# Design review: a nanobody against a hemerythrin-like metal-binding protein

Target, a hemerythrin-like metal-binding protein: MAFLKWSESLSVHVTEIDEQHQKLIQLINTLHDAMLEKKGKEVLGKILDELAAYTVYHFSTEEKYMEQCGYPGLAFHKKEHDTFVGKVESLIQDYQANKLGITIELMTFLKDWVSNHIQITDKKYSDTFNKNGII

Starting nanobody: EVQLVESGGGLVQPGGSLTLSCAASGFTFRTYVMAWYRQAPGKKRELVAGVYGEYGTVYMDSVKGRFTISRDNAKNSVYLQMNSLRAEDTAVYYCAAIRLRNRSDPYWGQGTLVTVSS

A model of the two together, with the target as the first chain:
């Protein structure tokens, strides 16, 4: 059973964004599984790099659509994105400096943040995006 | 002073290949997402590919499998290998450097033109 499982309850009713959310979930699950299998620093570091790159891409996609639609919640939403990306950056820096391992507590944080952000914050833009032809 | 200098653009036939290069200076290259964007006439600038660290790559769907981004941190350089080029790939291609904490304010190069035409 996957550490974080996609379900239709996570849909934001925008096909491109749902696909990106599923990819983000996949990256989190890959990191979790690699941690449980005690994969080495290079393997975990590679997955963290992929997570960072994909997160930037995904958030840029959402923020682009929010700007295009004139979504009034953009500033609040972007602040949540920036907080998470800052945490991801700090994690990678500490991991590369051997100050931090990948633990179940960290994996739980990533899972909970992503699922809550999608369920609560992302869903707020669904109606606005759909009315502007972003489906 | 931050500088991103692109090179490698040109005219190429459909199905052909090009390699774009971007030389970076004036910032801590290793800690940035390095990316290629493109802008076709009359369109908004769009992300084509990005790389974080040595292995964290991302691609827009339409170029996946045809384009490969890579970086050389020792040379402060990022590359875009473009294969199986199509007319719709015609655009000015821009190198960008994106700090994770300040994604709204990337550094930009001046761009290099890629024209895919018979």

The site is a helical surface where the target's A52, A53, V56, Y57, V85 and I92 offer nonpolar packing among the acidic D49, E50, E63, D82 and E89. The nanobody's CDR2 lies mainly along the target's stretch from K46 to Y57, while CDR3 reaches the stretch from K78 to E89. Numbering is sequential along each chain and follows no antibody scheme. All structures and outcomes here are model predictions, and experiments might show otherwise.

## Round 1: Y52D, G56L and S104T

With Y52D, G56L and S104T, the nanobody is far less likely to bind, by the model, than the starting design, which remains the reference. Originally, binder Y52 rests against the target's D49, A52, A53 and I92, binder G56 skims the helix, and binder S104 hydrogen-bonds to target K78. The variant has no reliable pose. Charge repulsion at 52 and crowding at 56 are both plausible.

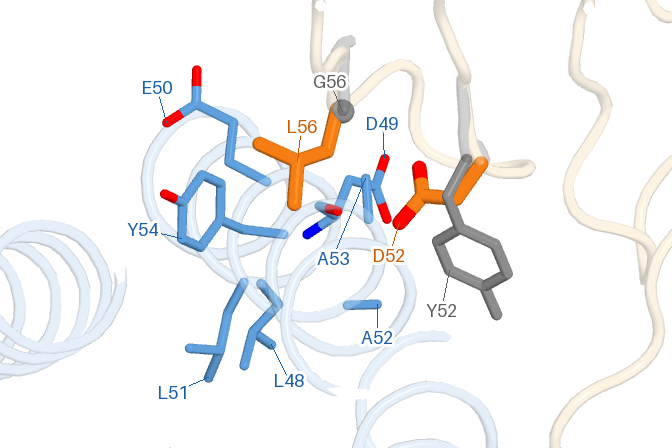
G56L and Y52D laid onto the reference pose near target D49, E50 and A53, with old side chains gray, new ones orange and target residues blue. The close-ups each come from a single predicted structure, whose polar contacts are dashed; the text follows the consensus of the predictions, so the two can differ.

## Round 2: G53S, Y59F and R101K

G53S, Y59F and R101K together make binding much less likely, by the model. In the reference, binder G53 and Y59 only graze the target, whereas R101 forms a salt bridge with target E89. The edits look conservative, yet the model cannot place the variant with confidence, so contacts cannot identify the cause.

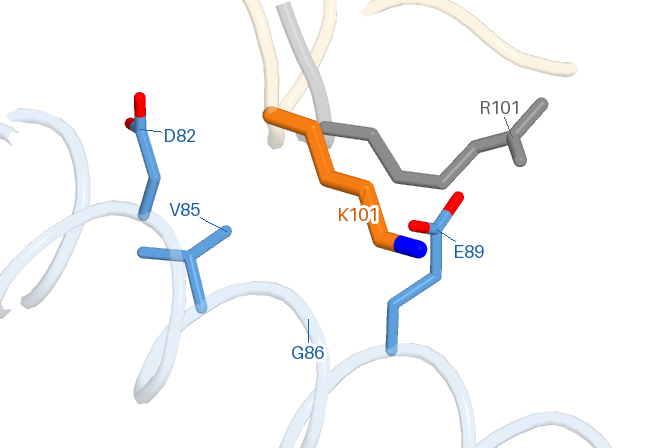
R101K with target D82, V85, G86 and E89.

## Round 3: R30W, V33T and G56R

The variant carrying R30W, V33T and G56R is also far less likely to bind, by the model. Binder R30 has no stable partner, V33 brushes target V56, and G56 lies by target D49, E50 and A53. No dependable pose emerges. Arginine at 56 would complement the nearby acids, but may lack room.

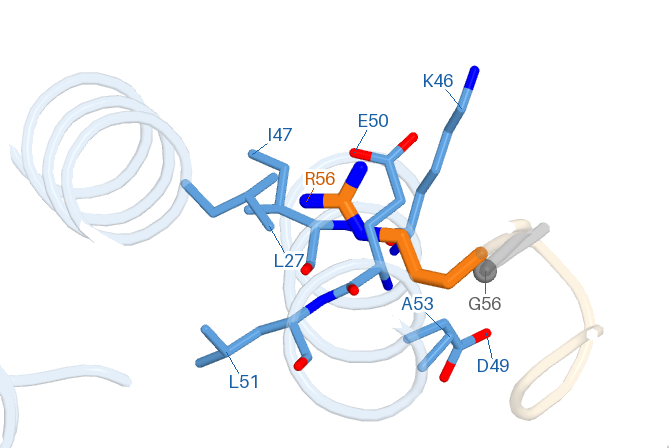
G56R laid onto the reference pose near target D49, E50 and A53.

## Round 4: G53Y

G53Y alone is predicted to weaken binding. The glycine lightly touches target D49, while the tyrosine packs against target Q96. Elsewhere, binder R103 loses its packing on target V85, so accommodating the ring may disturb the seating of CDR3.

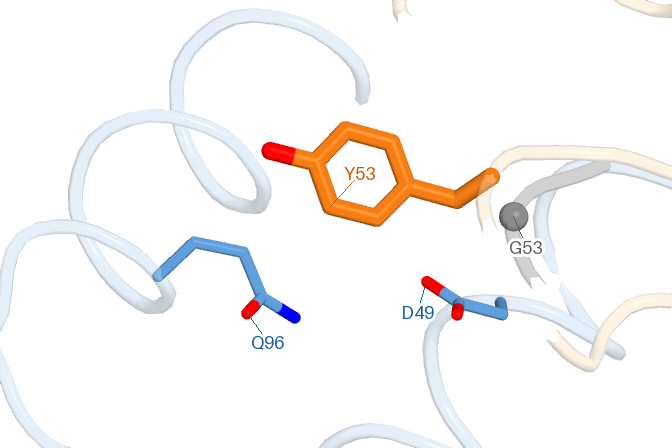
G53Y with target D49 and Q96.

## Round 5: V33L

With V33L, the nanobody is predicted to bind far more tightly, and this design becomes the reference. Valine at this CDR1 position scarcely reaches target V56; the longer leucine packs against it, probably filling a hydrophobic gap. Binder S104 also gains a hydrogen bond to target D82, although binder Y52 gives up its packing on target A53.

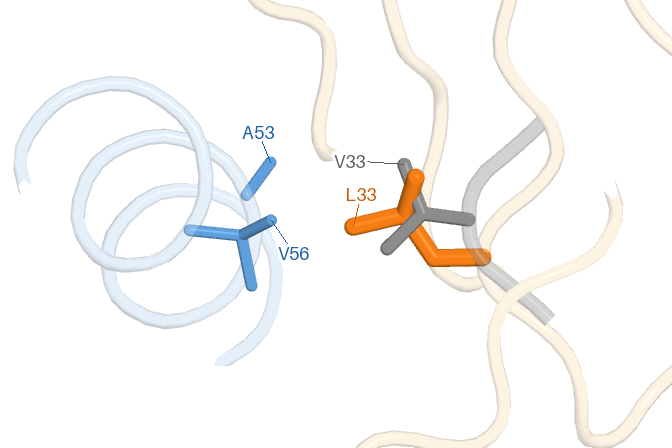
V33L with target A53 and V56.

## Round 6: Y55D, R99Y and R101S

Y55D, R99Y and R101S leave predicted binding about the same and are not kept. Binder position 55 trades packing on target K46 for a salt bridge, and position 99 goes from grazing target E89 to hydrogen-bonding with E89 and Q93. Serine at 101 loses arginine's bonds to target E89 and S90. These gains and losses may cancel, or each may matter little.

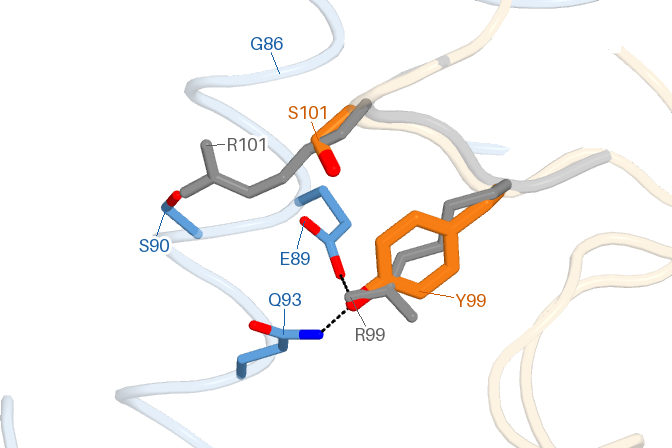
R101S and R99Y with target G86, E89, S90 and Q93.

## Round 7: R101S

On its own, R101S is predicted to bind about as tightly as the reference, which keeps its arginine. The salt bridge to target E89 and hydrogen bond to target S90 disappear, as does the bond from binder S104 to target D82. Serine retains the backbone hydrogen bond to E89 and adds another, suggesting that this salt bridge is replaceable.

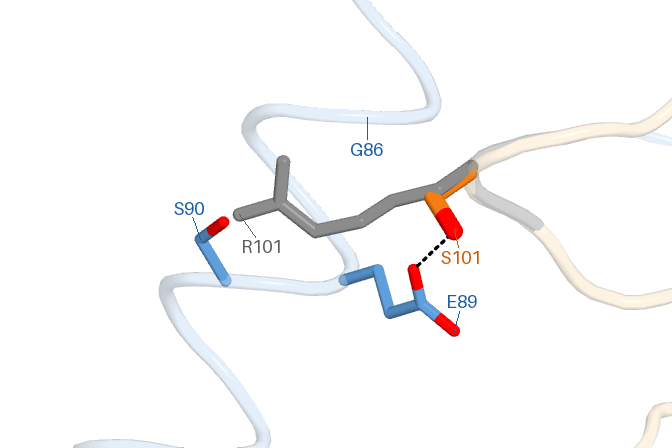
R101S with target G86, E89 and S90.

## Round 8: G56A, V58A and R101S

Weaker binding is predicted for G56A, V58A and R101S combined. Binder A56 presses on target D49 and E50, which glycine only skims, while A58 keeps valine's partners and S101 again hydrogen-bonds to target E89. Binder Y55 loses its packing on target K46, though binder L47 gains target S60. Since R101S alone changes little, the added methyl at 56 is a reasonable suspect, but it is not isolated.

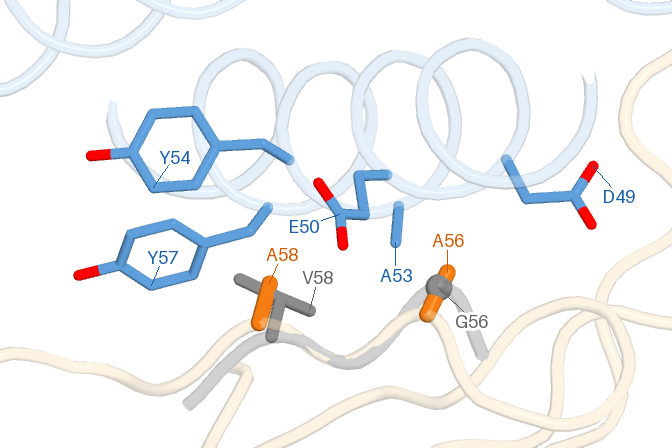
V58A and G56A with target D49, E50, A53, Y54 and Y57.

## Round 9: L33G, V58I and L100M

With L33G, V58I and L100M, the design is predicted to bind much more weakly. Glycine at 33 loses the contact with target V56, and the pose shifts. Binder position 58 leaves target A53, Y54 and Y57 for target K64, while M100 keeps target V85 and E89 but exchanges V56 for V88. Removing the leucine that helps in round 5 may be what unseats the nanobody.

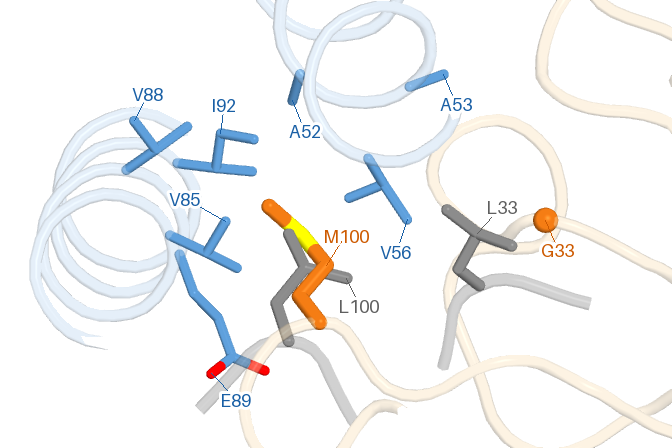
L100M and L33G with target V56, V85, V88 and E89.

## Round 10: Y52R, T57I and R99A

Y52R, T57I and R99A sharply weaken predicted binding. Binder R52 makes salt bridges with target D49 and E89 and packs on A53, giving up the tyrosine's packing on A52 and I92. Binder positions 57 and 99 remain marginal, but R101 loses its bonds to target E89 and S90. The new charge pairs apparently do not repay the disruption.

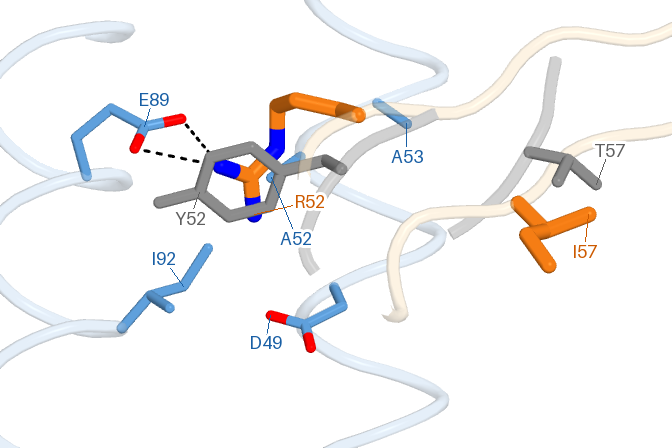
Y52R and T57I with target D49, A52, A53, E89 and I92.

## Round 11: G56L

G56L by itself makes the nanobody far less likely to bind, by the model. Glycine sits just against target D49, E50 and A53, and with leucine there is no convincing pose. CDR2 probably passes too close to the helix to admit this side chain, which could also account for round 1.

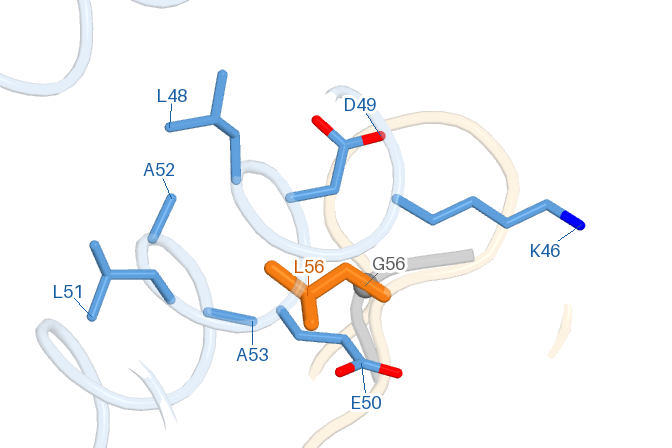
G56L laid onto the reference pose near target D49, E50 and A53.

## Round 12: G53R

Tighter binding is predicted for G53R, which joins V33L in the reference. Where glycine hardly meets target D49, arginine forms a salt bridge with it, hydrogen-bonds to target Q96 and packs against both. Tyrosine also reaches Q96 in round 4, so arginine's advantage likely comes from its charge and flexibility.

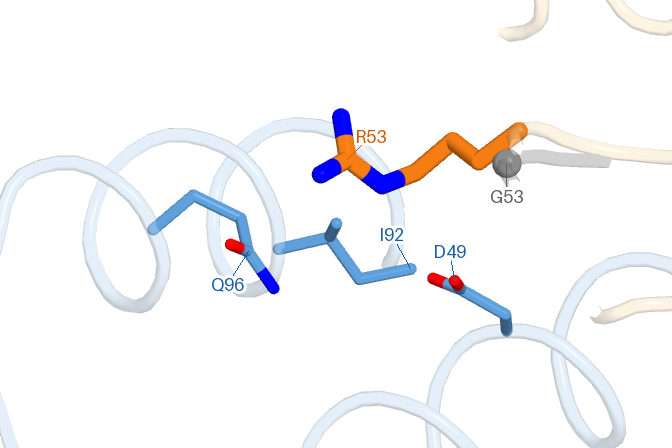
G53R with target D49, I92 and Q96.

## Round 13: L33Y, V58A and D105N

The design with L33Y, V58A and D105N is predicted to bind more tightly, and all three edits enter the reference. Binder Y33 preserves leucine's packing on target A53 and V56 and adds a hydrogen bond to the A53 backbone. Binder A58 keeps valine's partners, position 105 has no steady contact before or after, and Y52 stops packing on target D49. The new hydrogen bond is an attractive explanation, though no edit is tested alone.

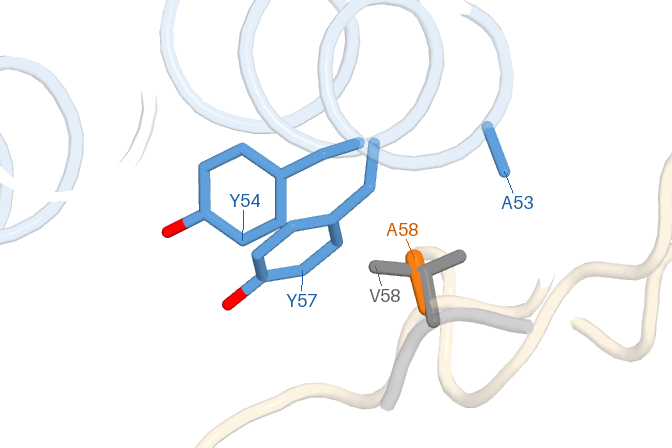
V58A with target A53, Y54 and Y57.

## Round 14: G56K

G56K is predicted to bind far more weakly. Lysine packs against target K46, D49 and E50, making more contact than glycine. Its neighbors pay for this: binder R53 loses its hydrogen bond to target Q96, Y55 its packing on target K46, and A58 its packing on target A53. The side chain seems to pry CDR2 away despite its complementary charge.

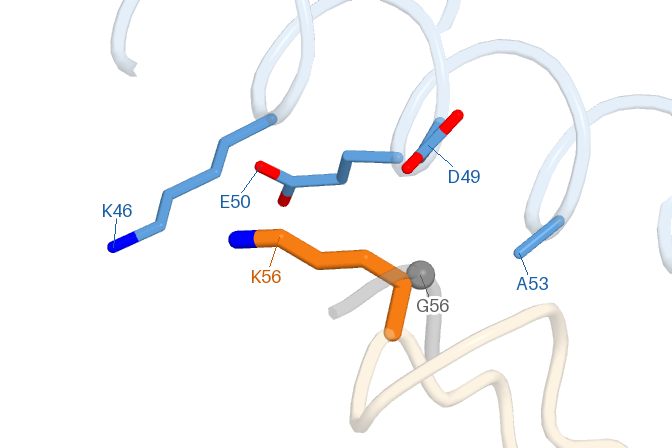
G56K with target K46, D49, E50 and A53.

## Round 15: Y33V, Y52K and R101Y

By the model, binding is much less likely with Y33V, Y52K and R101Y. The edits replace the binder's tyrosines against target V56 and I92 and its arginine against target E89, and the variant finds no trustworthy pose. Returning to valine at 33 plausibly reopens the gap there, but the separate effects are unknown.

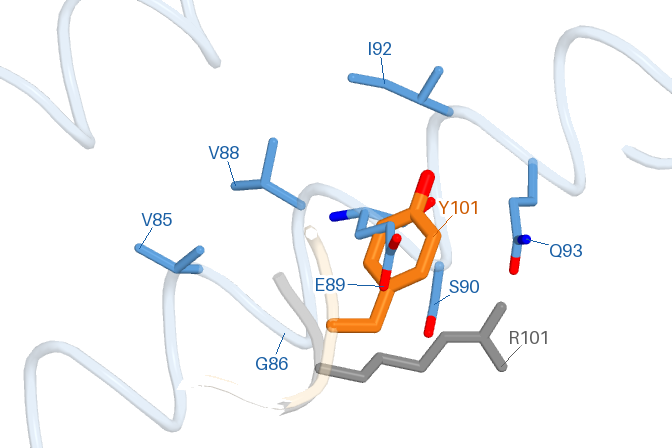
R101Y laid onto the reference pose near target E89, S90 and Q93.

## Round 16: R99K

R99K leaves predicted binding essentially unchanged, so the reference stands. Lysine forms a salt bridge with target E89, which the arginine only brushes. Binder R101 already pairs with that acid, so another positive partner may add little.

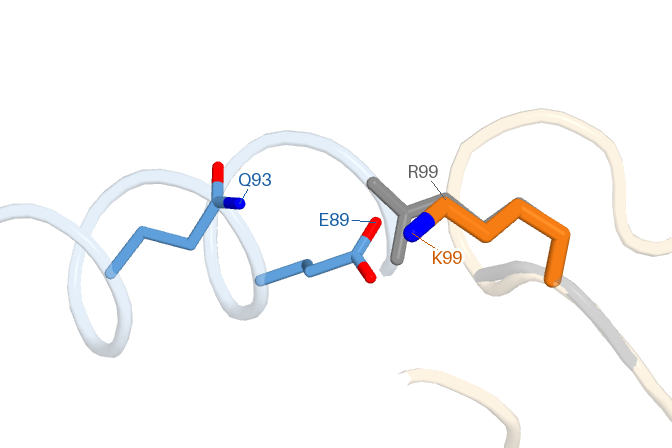
R99K with target E89 and Q93.

## The final design: V33Y, G53R, V58A and D105N

The best design comes from round 13. It is predicted to bind far more tightly than the start, with a confidently modelled interface.

Final nanobody: EVQLVESGGGLVQPGGSLTLSCAASGFTFRTYYMAWYRQAPGKKRELVAGVYREYGTAYMDSVKGRFTISRDNAKNSVYLQMNSLRAEDTAVYYCAAIRLRNRSNPYWGQGTLVTVSS

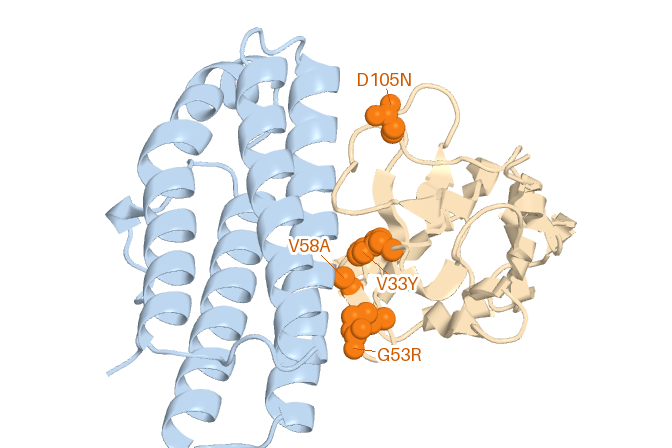
The final complex, with the target pale blue, the binder pale orange and side chains that differ from the start as orange spheres.

## What this target wants

The predictions favor a side chain at binder position 33 large enough to pack on target V56, either leucine or tyrosine, which also bonds to the helix backbone. At binder position 53 they favor arginine, spanning target D49 and Q96, over glycine or tyrosine. The better designs keep binder Y52 against target A52 and I92, and valine or alanine at 58 against target A53, Y54 and Y57. Every replacement of Y52 fares badly, though always alongside other edits.

In CDR3, the favored designs retain hydrophobic L100 against target V56 and V85, positive R103 against target E63 and D82, and polar S104 by target K78. Lysine at 99 and serine at 101 are each tolerated without predicted gain.

Above all, the predictions favor keeping glycine at binder position 56, since every variant with a side chain there fares worse. They also argue against shrinking position 33, and against adding salt bridges at the expense of existing packing.